# Substitutions in a minibinder against the Dictyostelium archease-like protein

The target is the archease-like protein of Dictyostelium discoideum.

Target sequence: MESYGLGQLKNFEYLDHTADIMFHTWGKDLKEALEQMVLIMNNYMVELDSVELDDSATEQTISVNGHDMDSLLFALLDEFLFVFSTEFIIFKQVQIISFDRENFSIKAIGKGVELDKSKHTTGTEIKAITYSCMKIEENPDKSDIHVIVDI

Starting minibinder sequence: GPPPPLDRIRILIKKYKKEFIKNGLDLDEAKALARKYFYAVKANEGDYEKASALVAEFEKKQKALFEEKLAAQ

The predicted pose of the binder on its target:
């Protein structure tokens, strides 16, 4: 069996060009899913398994507001990203201590350490949080969050 | 040589965040100004003079905001 066709597909490759990544987290309720989303975002930039909370660890209170649940989720992630981008704090523990669903506000405490490239395993820089394909799903025993970020 | 503009603005952002907290001042406006200028500096990293001018502009505005809030306390 021989092929004599002209214009057969050859001499090609598809190259990866990744401008974004989708995060998916869940929890028993929306509070837990949100806390996990902040943690997975940090984990993508710096592997949290390489981070130890020692005596240098600090705590910060993060307060954010939105005008609906999607914009509140966006604001939460964007503020934690901004702190990482300006202070290089890697948050290994996050707890939402106030969650106002009617007025779309969150107050959270993050505990972390400064990035130390000699100790920590770095991942990929996140450039921006996006609304693309953003989804919050709440069920009686489980909440799920999907967010796409630019890299 | 002088530190890159992006590192210089990080230092200023941290400095003023600490000063606002130390003095019990609301951070909302300071954070908004810091966010605006940080991303402006980052977008202009390839133009040292423009990025440096943005850092200087940020320093002036953030200091003025701090002094305004402190006086109003």
């Amino acid at each position: 069996m021989e092929s004599y066709g002209l214009g057969q597909l050859k001499n090609f490759e598809y190259l990866d060009h990744t401008a974004d990544i989708m995060f998916h987290t869940w929890g028993k309720d929306l509070k837990e899913a949100l806390e996990q989303m902040v943690l997975i975002m940090n984990n993508y930039m710096v592997e949290l398994d390489s981070v130890e909370l020692d005596d240098s660890a600090t705590e910060q209170t993060i307060s954010v507001n939105g005008h609906d649940m999607d914009s509140l989720l966006f604001a939460l992630l964007d503020e934690f990203l901004f702190v990482f981008s300006t202070e290089f704090i890697i948050f290994k523990q996050v707890q939402i201590i106030s969650f106002d669903r009617e007025n779309f506000s969150i107050k959270a405490i993050g505990k972390g350490v400064e990035l130390d490239k000699s100790k920590h395993t770095t991942g990929t820089e996140i450039k921006a949080i996006t609304y693309s394909c953003m989804k919050i799903e709440e069920n009686p025993d489980k909440s799920d969050i999907h967010v796409i970020v630019d890299i | 040589g002088p530190p890159p503009p992006l590192d210089r603005i990080r230092i200023l952002i941290k400095k003023y965040k600490k000063e606002f907290i130390k003095n019990g001042l609301d951070l909302d406006e300071a954070k908004a100004l810091a966010r605006k200028y940080f991303y402006a500096v980052k977008a202009n990293e390839g133009d040292y003079e423009k990025a440096s001018a943005l850092v200087a502009e940020f320093e002036k505005k953030q200091k003025a905001l701090f002094e305004e809030k402190l006086a109003a306390q």

All structures and binding effects described here are computed predictions, not measurements.

1. The first trial puts glutamate in place of Ala34 and methionine in place of Arg35, both in the binder's second helix. Ala34 only grazes the target's Phe82, while Arg35 lies against that ring and forms salt bridges with the target's Asp78 and Glu79. The pair is predicted to impair binding severely, and the starting design remains the running best. No reliable bound structure emerges. Removing a positive charge and adding a negative one near an acidic patch are both plausible causes.

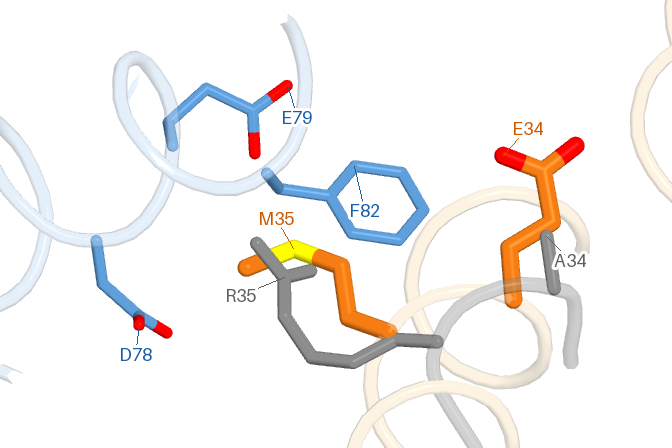
Methionine in place of Arg35 and glutamate in place of Ala34, with old side chains in gray, new ones in orange and the target's Asp78, Glu79 and Phe82 in blue. The close-ups each come from a single predicted structure, whose polar contacts are dashed; the description keeps to bonds found in a majority of the models.

2. Tyrosines go in place of Lys14 and Lys42, and phenylalanine in place of Ala34. Lys14, in the first helix, rests on the target's Glu87 and pairs with its Glu114; Lys42 pairs with target Glu125, and Ala34 sits beside target Phe82. This combination is predicted to be strongly deleterious and is dropped. The binder can no longer be placed with confidence. Lost salt bridges or crowding by the aromatic rings could be responsible, but the trial does not separate them.

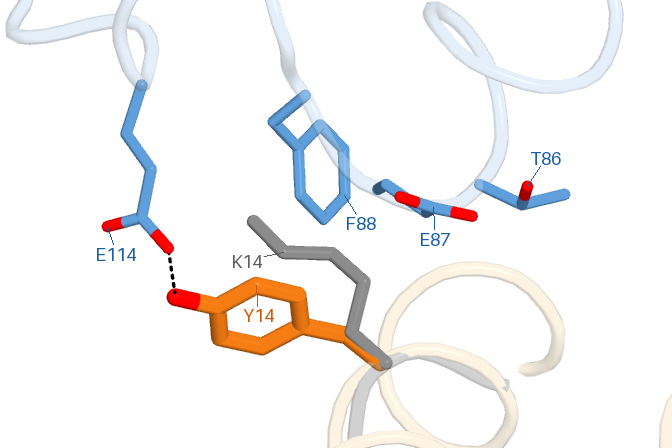
Tyrosine in place of Lys14 near the target's Thr86, Glu87, Phe88 and Glu114, with the old binder overlaid on the new pose.

3. This trial has threonine in place of Lys17 and aspartate in place of Lys31. Lys17 hydrogen-bonds to the target's Gln60 and forms a salt bridge with its Glu87, while Lys31 pairs with its Glu79. Binding is predicted to be greatly impaired, so the running best stands. The modelled complex is too uncertain to assign contacts. Threonine probably lacks the reach and charge of lysine, and aspartate may repel Glu79.

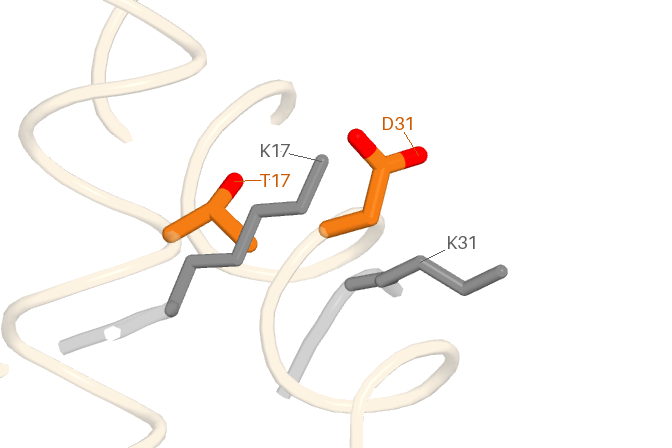
Threonine in place of Lys17 and aspartate in place of Lys31, with the old binder overlaid on the new pose.

4. Histidine is tried in place of Arg10, with isoleucine in place of Tyr39. Arg10, in the first helix, hydrogen-bonds to the backbone of target Ser85 and lies against Thr86 and Phe88; Tyr39, in the second, touches target Phe82. Together the substitutions are predicted to be highly deleterious, and neither is kept. There is no dependable binding geometry. Histidine may be too short to reproduce the arginine contacts, although the change at position 39 could also contribute.

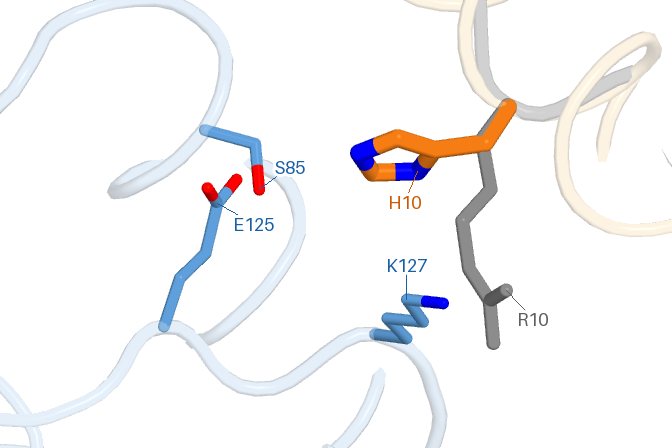
Histidine in place of Arg10, with the target's Ser85, Glu125 and Lys127 drawn and the old binder overlaid on the new pose.

5. Asparagines go in place of Arg35 and Phe38. Arg35 engages the target's Asp78, Glu79 and Phe82, and Phe38, a helical turn away, covers its Phe82, Ser85 and Thr86. The change is predicted to impair binding sharply and is discarded. No convincing complex results. A short, neutral amide probably replaces neither the charge of arginine nor the broad nonpolar face of phenylalanine.

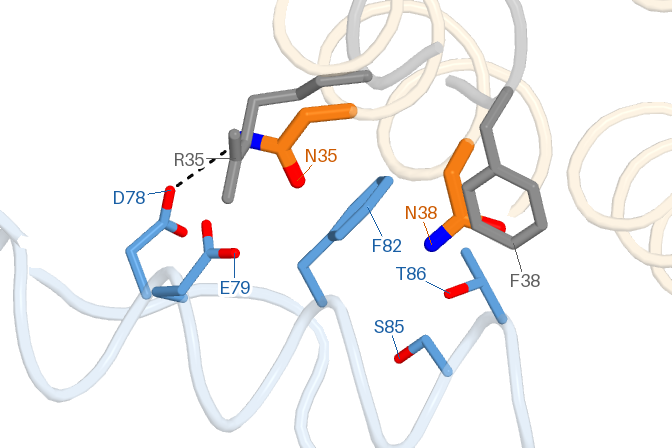
Asparagines in place of Arg35 and Phe38, with the target's Asp78, Glu79, Phe82, Ser85 and Thr86.

6. The substitutions are lysine in place of Gly46, in a loop, and glutamate in place of Lys60 and lysine in place of Ala64, in the third helix. None of the old residues keeps a steady contact with the target. The set is predicted to improve binding and gives a new running best. The new residues make no lasting target contact either, so contacts do not explain the gain. Glu60 and Lys64 are suitably spaced for a salt bridge that might stabilize their helix, but no single substitution can be credited.

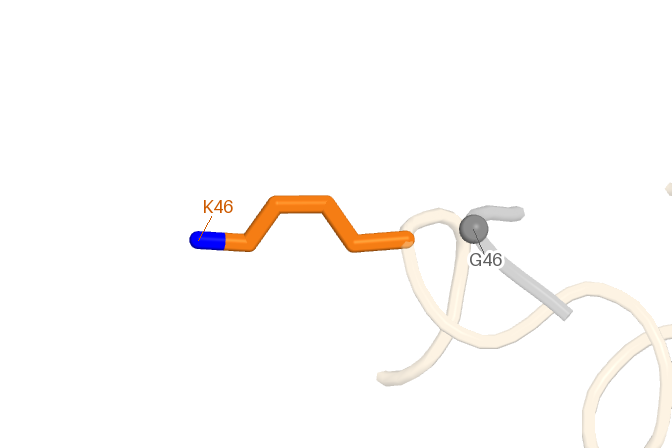
Lysine in place of the binder's Gly46.

7. Alanine is tested alone in place of Lys31, which forms a salt bridge with the target's Glu79. Relative to the new running best, it is predicted to be strongly deleterious, and lysine stays. Ala31 has no persistent target contact, although binder Lys17 gains packing against Glu87 and binder Arg35 against Glu79. These gains apparently do not compensate, suggesting that position 31 needs a long, positively charged side chain.

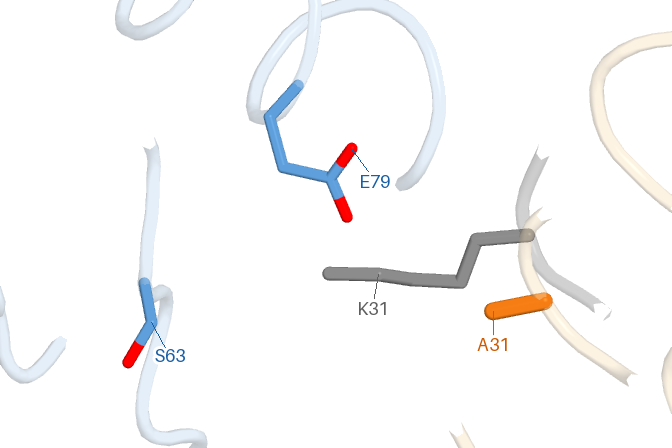
Alanine in place of Lys31, with the target's Ser63 and Glu79.

8. Lysine goes in place of Arg35, the partner of the target's Asp78, Glu79 and Phe82. The substitution is predicted to be beneficial and is carried forward. Lys35 keeps the same salt bridges and still lies against the ring. Its slimmer charged end may fit the site more easily, but the unchanged contacts do not reveal why it is preferred.

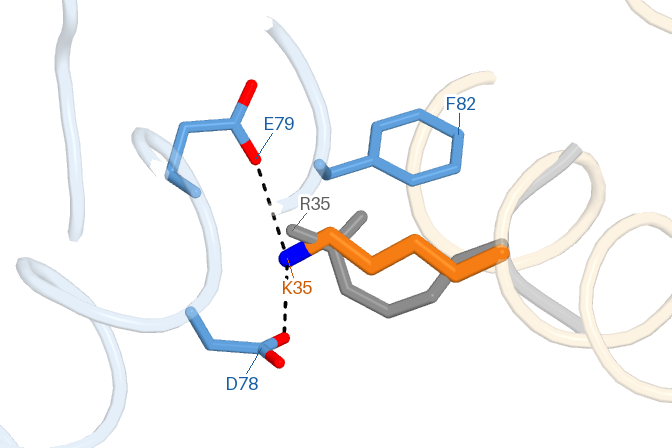
Lysine in place of Arg35, with the target's Asp78, Glu79 and Phe82.

9. This trial combines lysine in place of Arg10, arginine in place of Lys31 and methionine in place of Lys35. On the target, Arg10 contacts the Ser85 backbone, Thr86 and Phe88; Lys31 hydrogen-bonds to the Ser63 backbone and both touches and pairs with Glu79; and Lys35 engages Asp78, Glu79 and Phe82. A large impairment of binding is predicted, leaving the running best unchanged. The binder's placement is unreliable. Methionine cannot form the salt bridges at position 35, and lysine may not reproduce the Arg10 contacts, but the individual effects are unresolved.

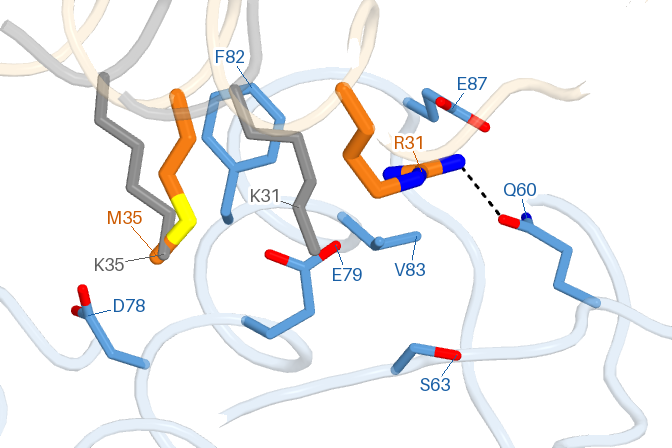
Arginine in place of Lys31 and methionine in place of Lys35, with target residues including Ser63, Asp78, Glu79 and Phe82.

10. Tyrosine is now tested by itself in place of Lys14, which in the running best rests against the target's Glu87. It is predicted to impair binding greatly and is not retained. Tyr14 finds no stable target contact; in addition, binder Arg10 loses its packing against Thr86, and binder Lys17 its hydrogen bond to Gln60. A bulky, neutral ring seems to suit this acidic neighborhood poorly and may unsettle the first helix on the target.

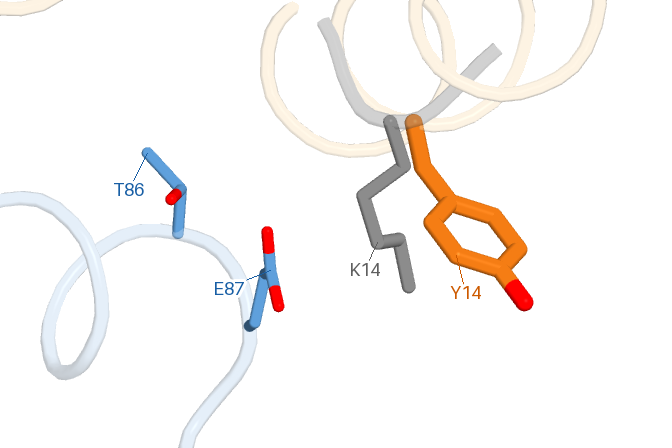
Tyrosine in place of Lys14, with the target's Thr86 and Glu87.

11. Serine goes in place of Ala30 and arginine in place of Lys31. Ala30 has no steady target contact, whereas Lys31 engages the target's Glu79 and the backbone of its Ser63. The pair is predicted to improve binding greatly, and this design becomes the running best. Arg31 keeps the Glu79 salt bridge, gives up Ser63 and lies against target Phe82, which binder Tyr39 no longer touches. Ser30 makes no lasting contact. Arginine's flat, charged end can suit both a carboxylate and an aromatic ring, making it a plausible contributor, though its effect is not isolated from that of serine. Its presence in trial 9 suggests that accompanying substitutions can hide a compatible residue.

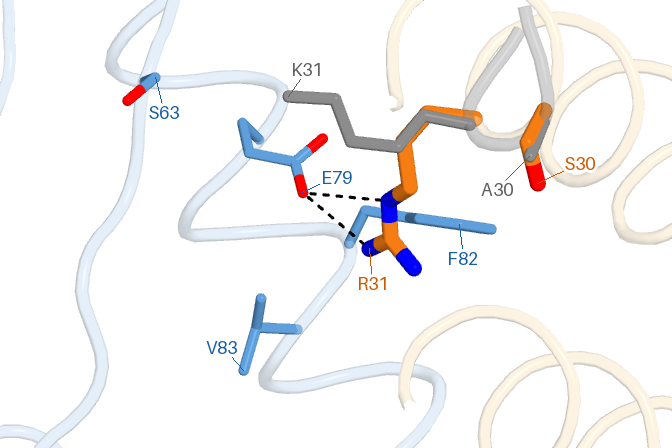
Arginine in place of Lys31 and serine in place of Ala30, with the target's Ser63, Glu79, Phe82 and Val83.

12. Valine is tried in place of Lys35, which pairs with the target's Asp78 and Glu79 and touches its Phe82. The effect is predicted to be severely deleterious, so lysine is kept. Val35 retains only the Phe82 contact. Binder Arg31 leaves that ring, gaining a salt bridge with Asp78 and packing against Glu79, while binder Ile13 loses target Thr86. Nonpolar contact alone appears insufficient at position 35, in line with the earlier designs containing methionine or asparagine there, which also lack the charge.

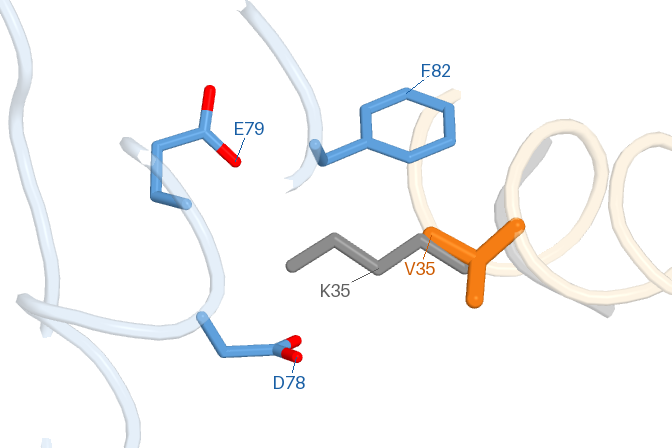
Valine in place of Lys35, with the target's Asp78, Glu79 and Phe82.

13. Lysine goes in place of Ile13, a first-helix residue seated against the target's Phe82 and Thr86. Binding is predicted to be heavily impaired, and the running best is unchanged. Lys13 keeps that packing and adds a hydrogen bond to Thr86 and a salt bridge with target Glu87. Elsewhere in the binder, Lys14 trades Glu87 for a salt bridge with Glu114, Lys17 gains packing against Glu87, and Arg31 exchanges its Glu79 salt bridge and Phe82 contact for a hydrogen bond to Gln60. Placing a charge against Phe82 and rearranging the neighbors may cost more than the new polar contacts return.

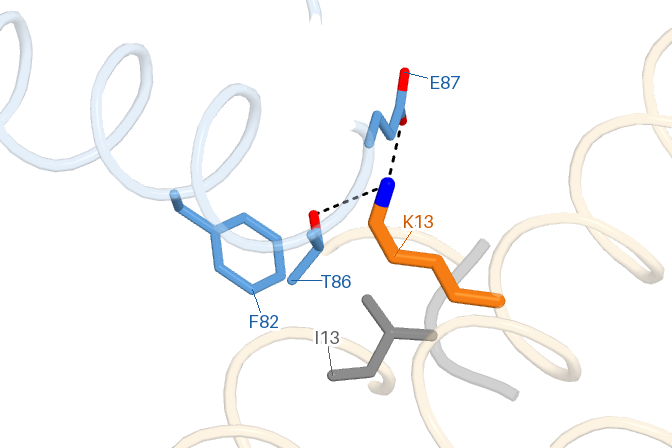
Lysine in place of Ile13, with the target's Phe82, Thr86 and Glu87.

14. Glutamine is tested in place of Ile13, again at the contact with the target's Phe82 and Thr86. It is predicted to be strongly deleterious and is dropped. No trustworthy bound arrangement is found. Since neutral glutamine and charged lysine both fare poorly, the likely requirement here is a nonpolar side chain.

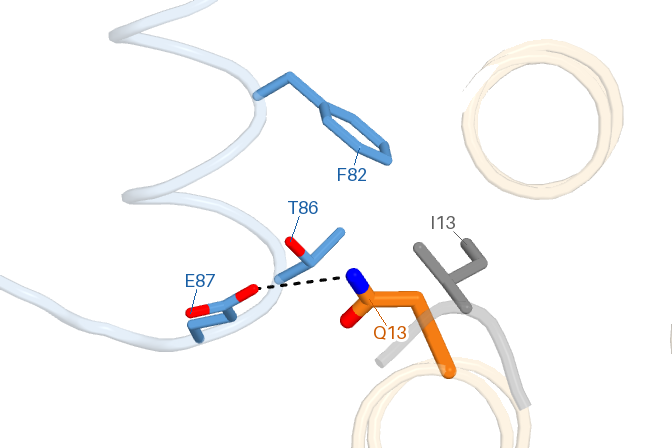
Glutamine in place of Ile13, with the target's Phe82, Thr86 and Glu87.

The best design overall is that of trial 11, which has a confidently modelled interface and is predicted to bind far better than the start. It carries Ser30, Arg31, Lys35, Lys46, Glu60 and Lys64.

Final minibinder sequence: GPPPPLDRIRILIKKYKKEFIKNGLDLDESRALAKKYFYAVKANEKDYEKASALVAEFEEKQKKLFEEKLAAQ

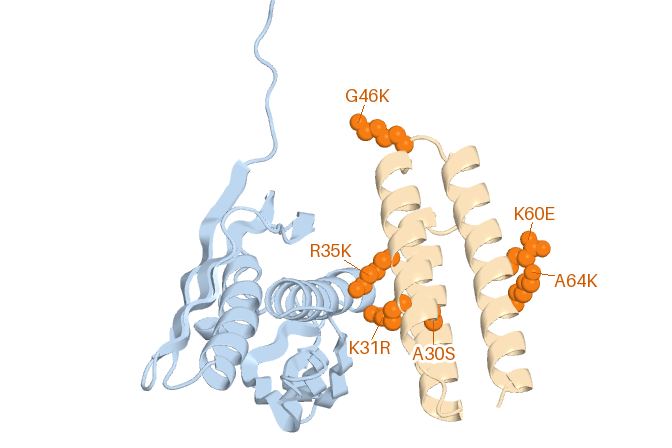
The final complex, with the target in pale blue, the binder in pale orange and the side chains that differ from the start as orange spheres.

The predictions favor a binder that covers the target's Phe82 and Thr86 with nonpolar side chains and meets the surrounding acidic residues with long, positive ones. Binder Ile13, Ala34 and Phe38 supply the nonpolar center. Arg31, introduced alongside Ser30, pairs with target Glu79, and lysine, preferred over arginine at position 35, pairs with Asp78 and Glu79; both also lie against Phe82. Binder Lys14 and Lys17 meet target Glu87, with Lys17 also bonding to Gln60. Binder Arg10 contacts Ser85, Thr86 and Phe88, Lys42 pairs with Glu125, and Asp28 hydrogen-bonds to Asn65. Preferences at positions 10, 17, 34, 38 and 42 are less certain because they change only in combination, and position 28 is untested. The predictions disfavor polar residues at position 13, tyrosine at 14 and loss of positive charge at 31 or 35, even when new contacts appear elsewhere.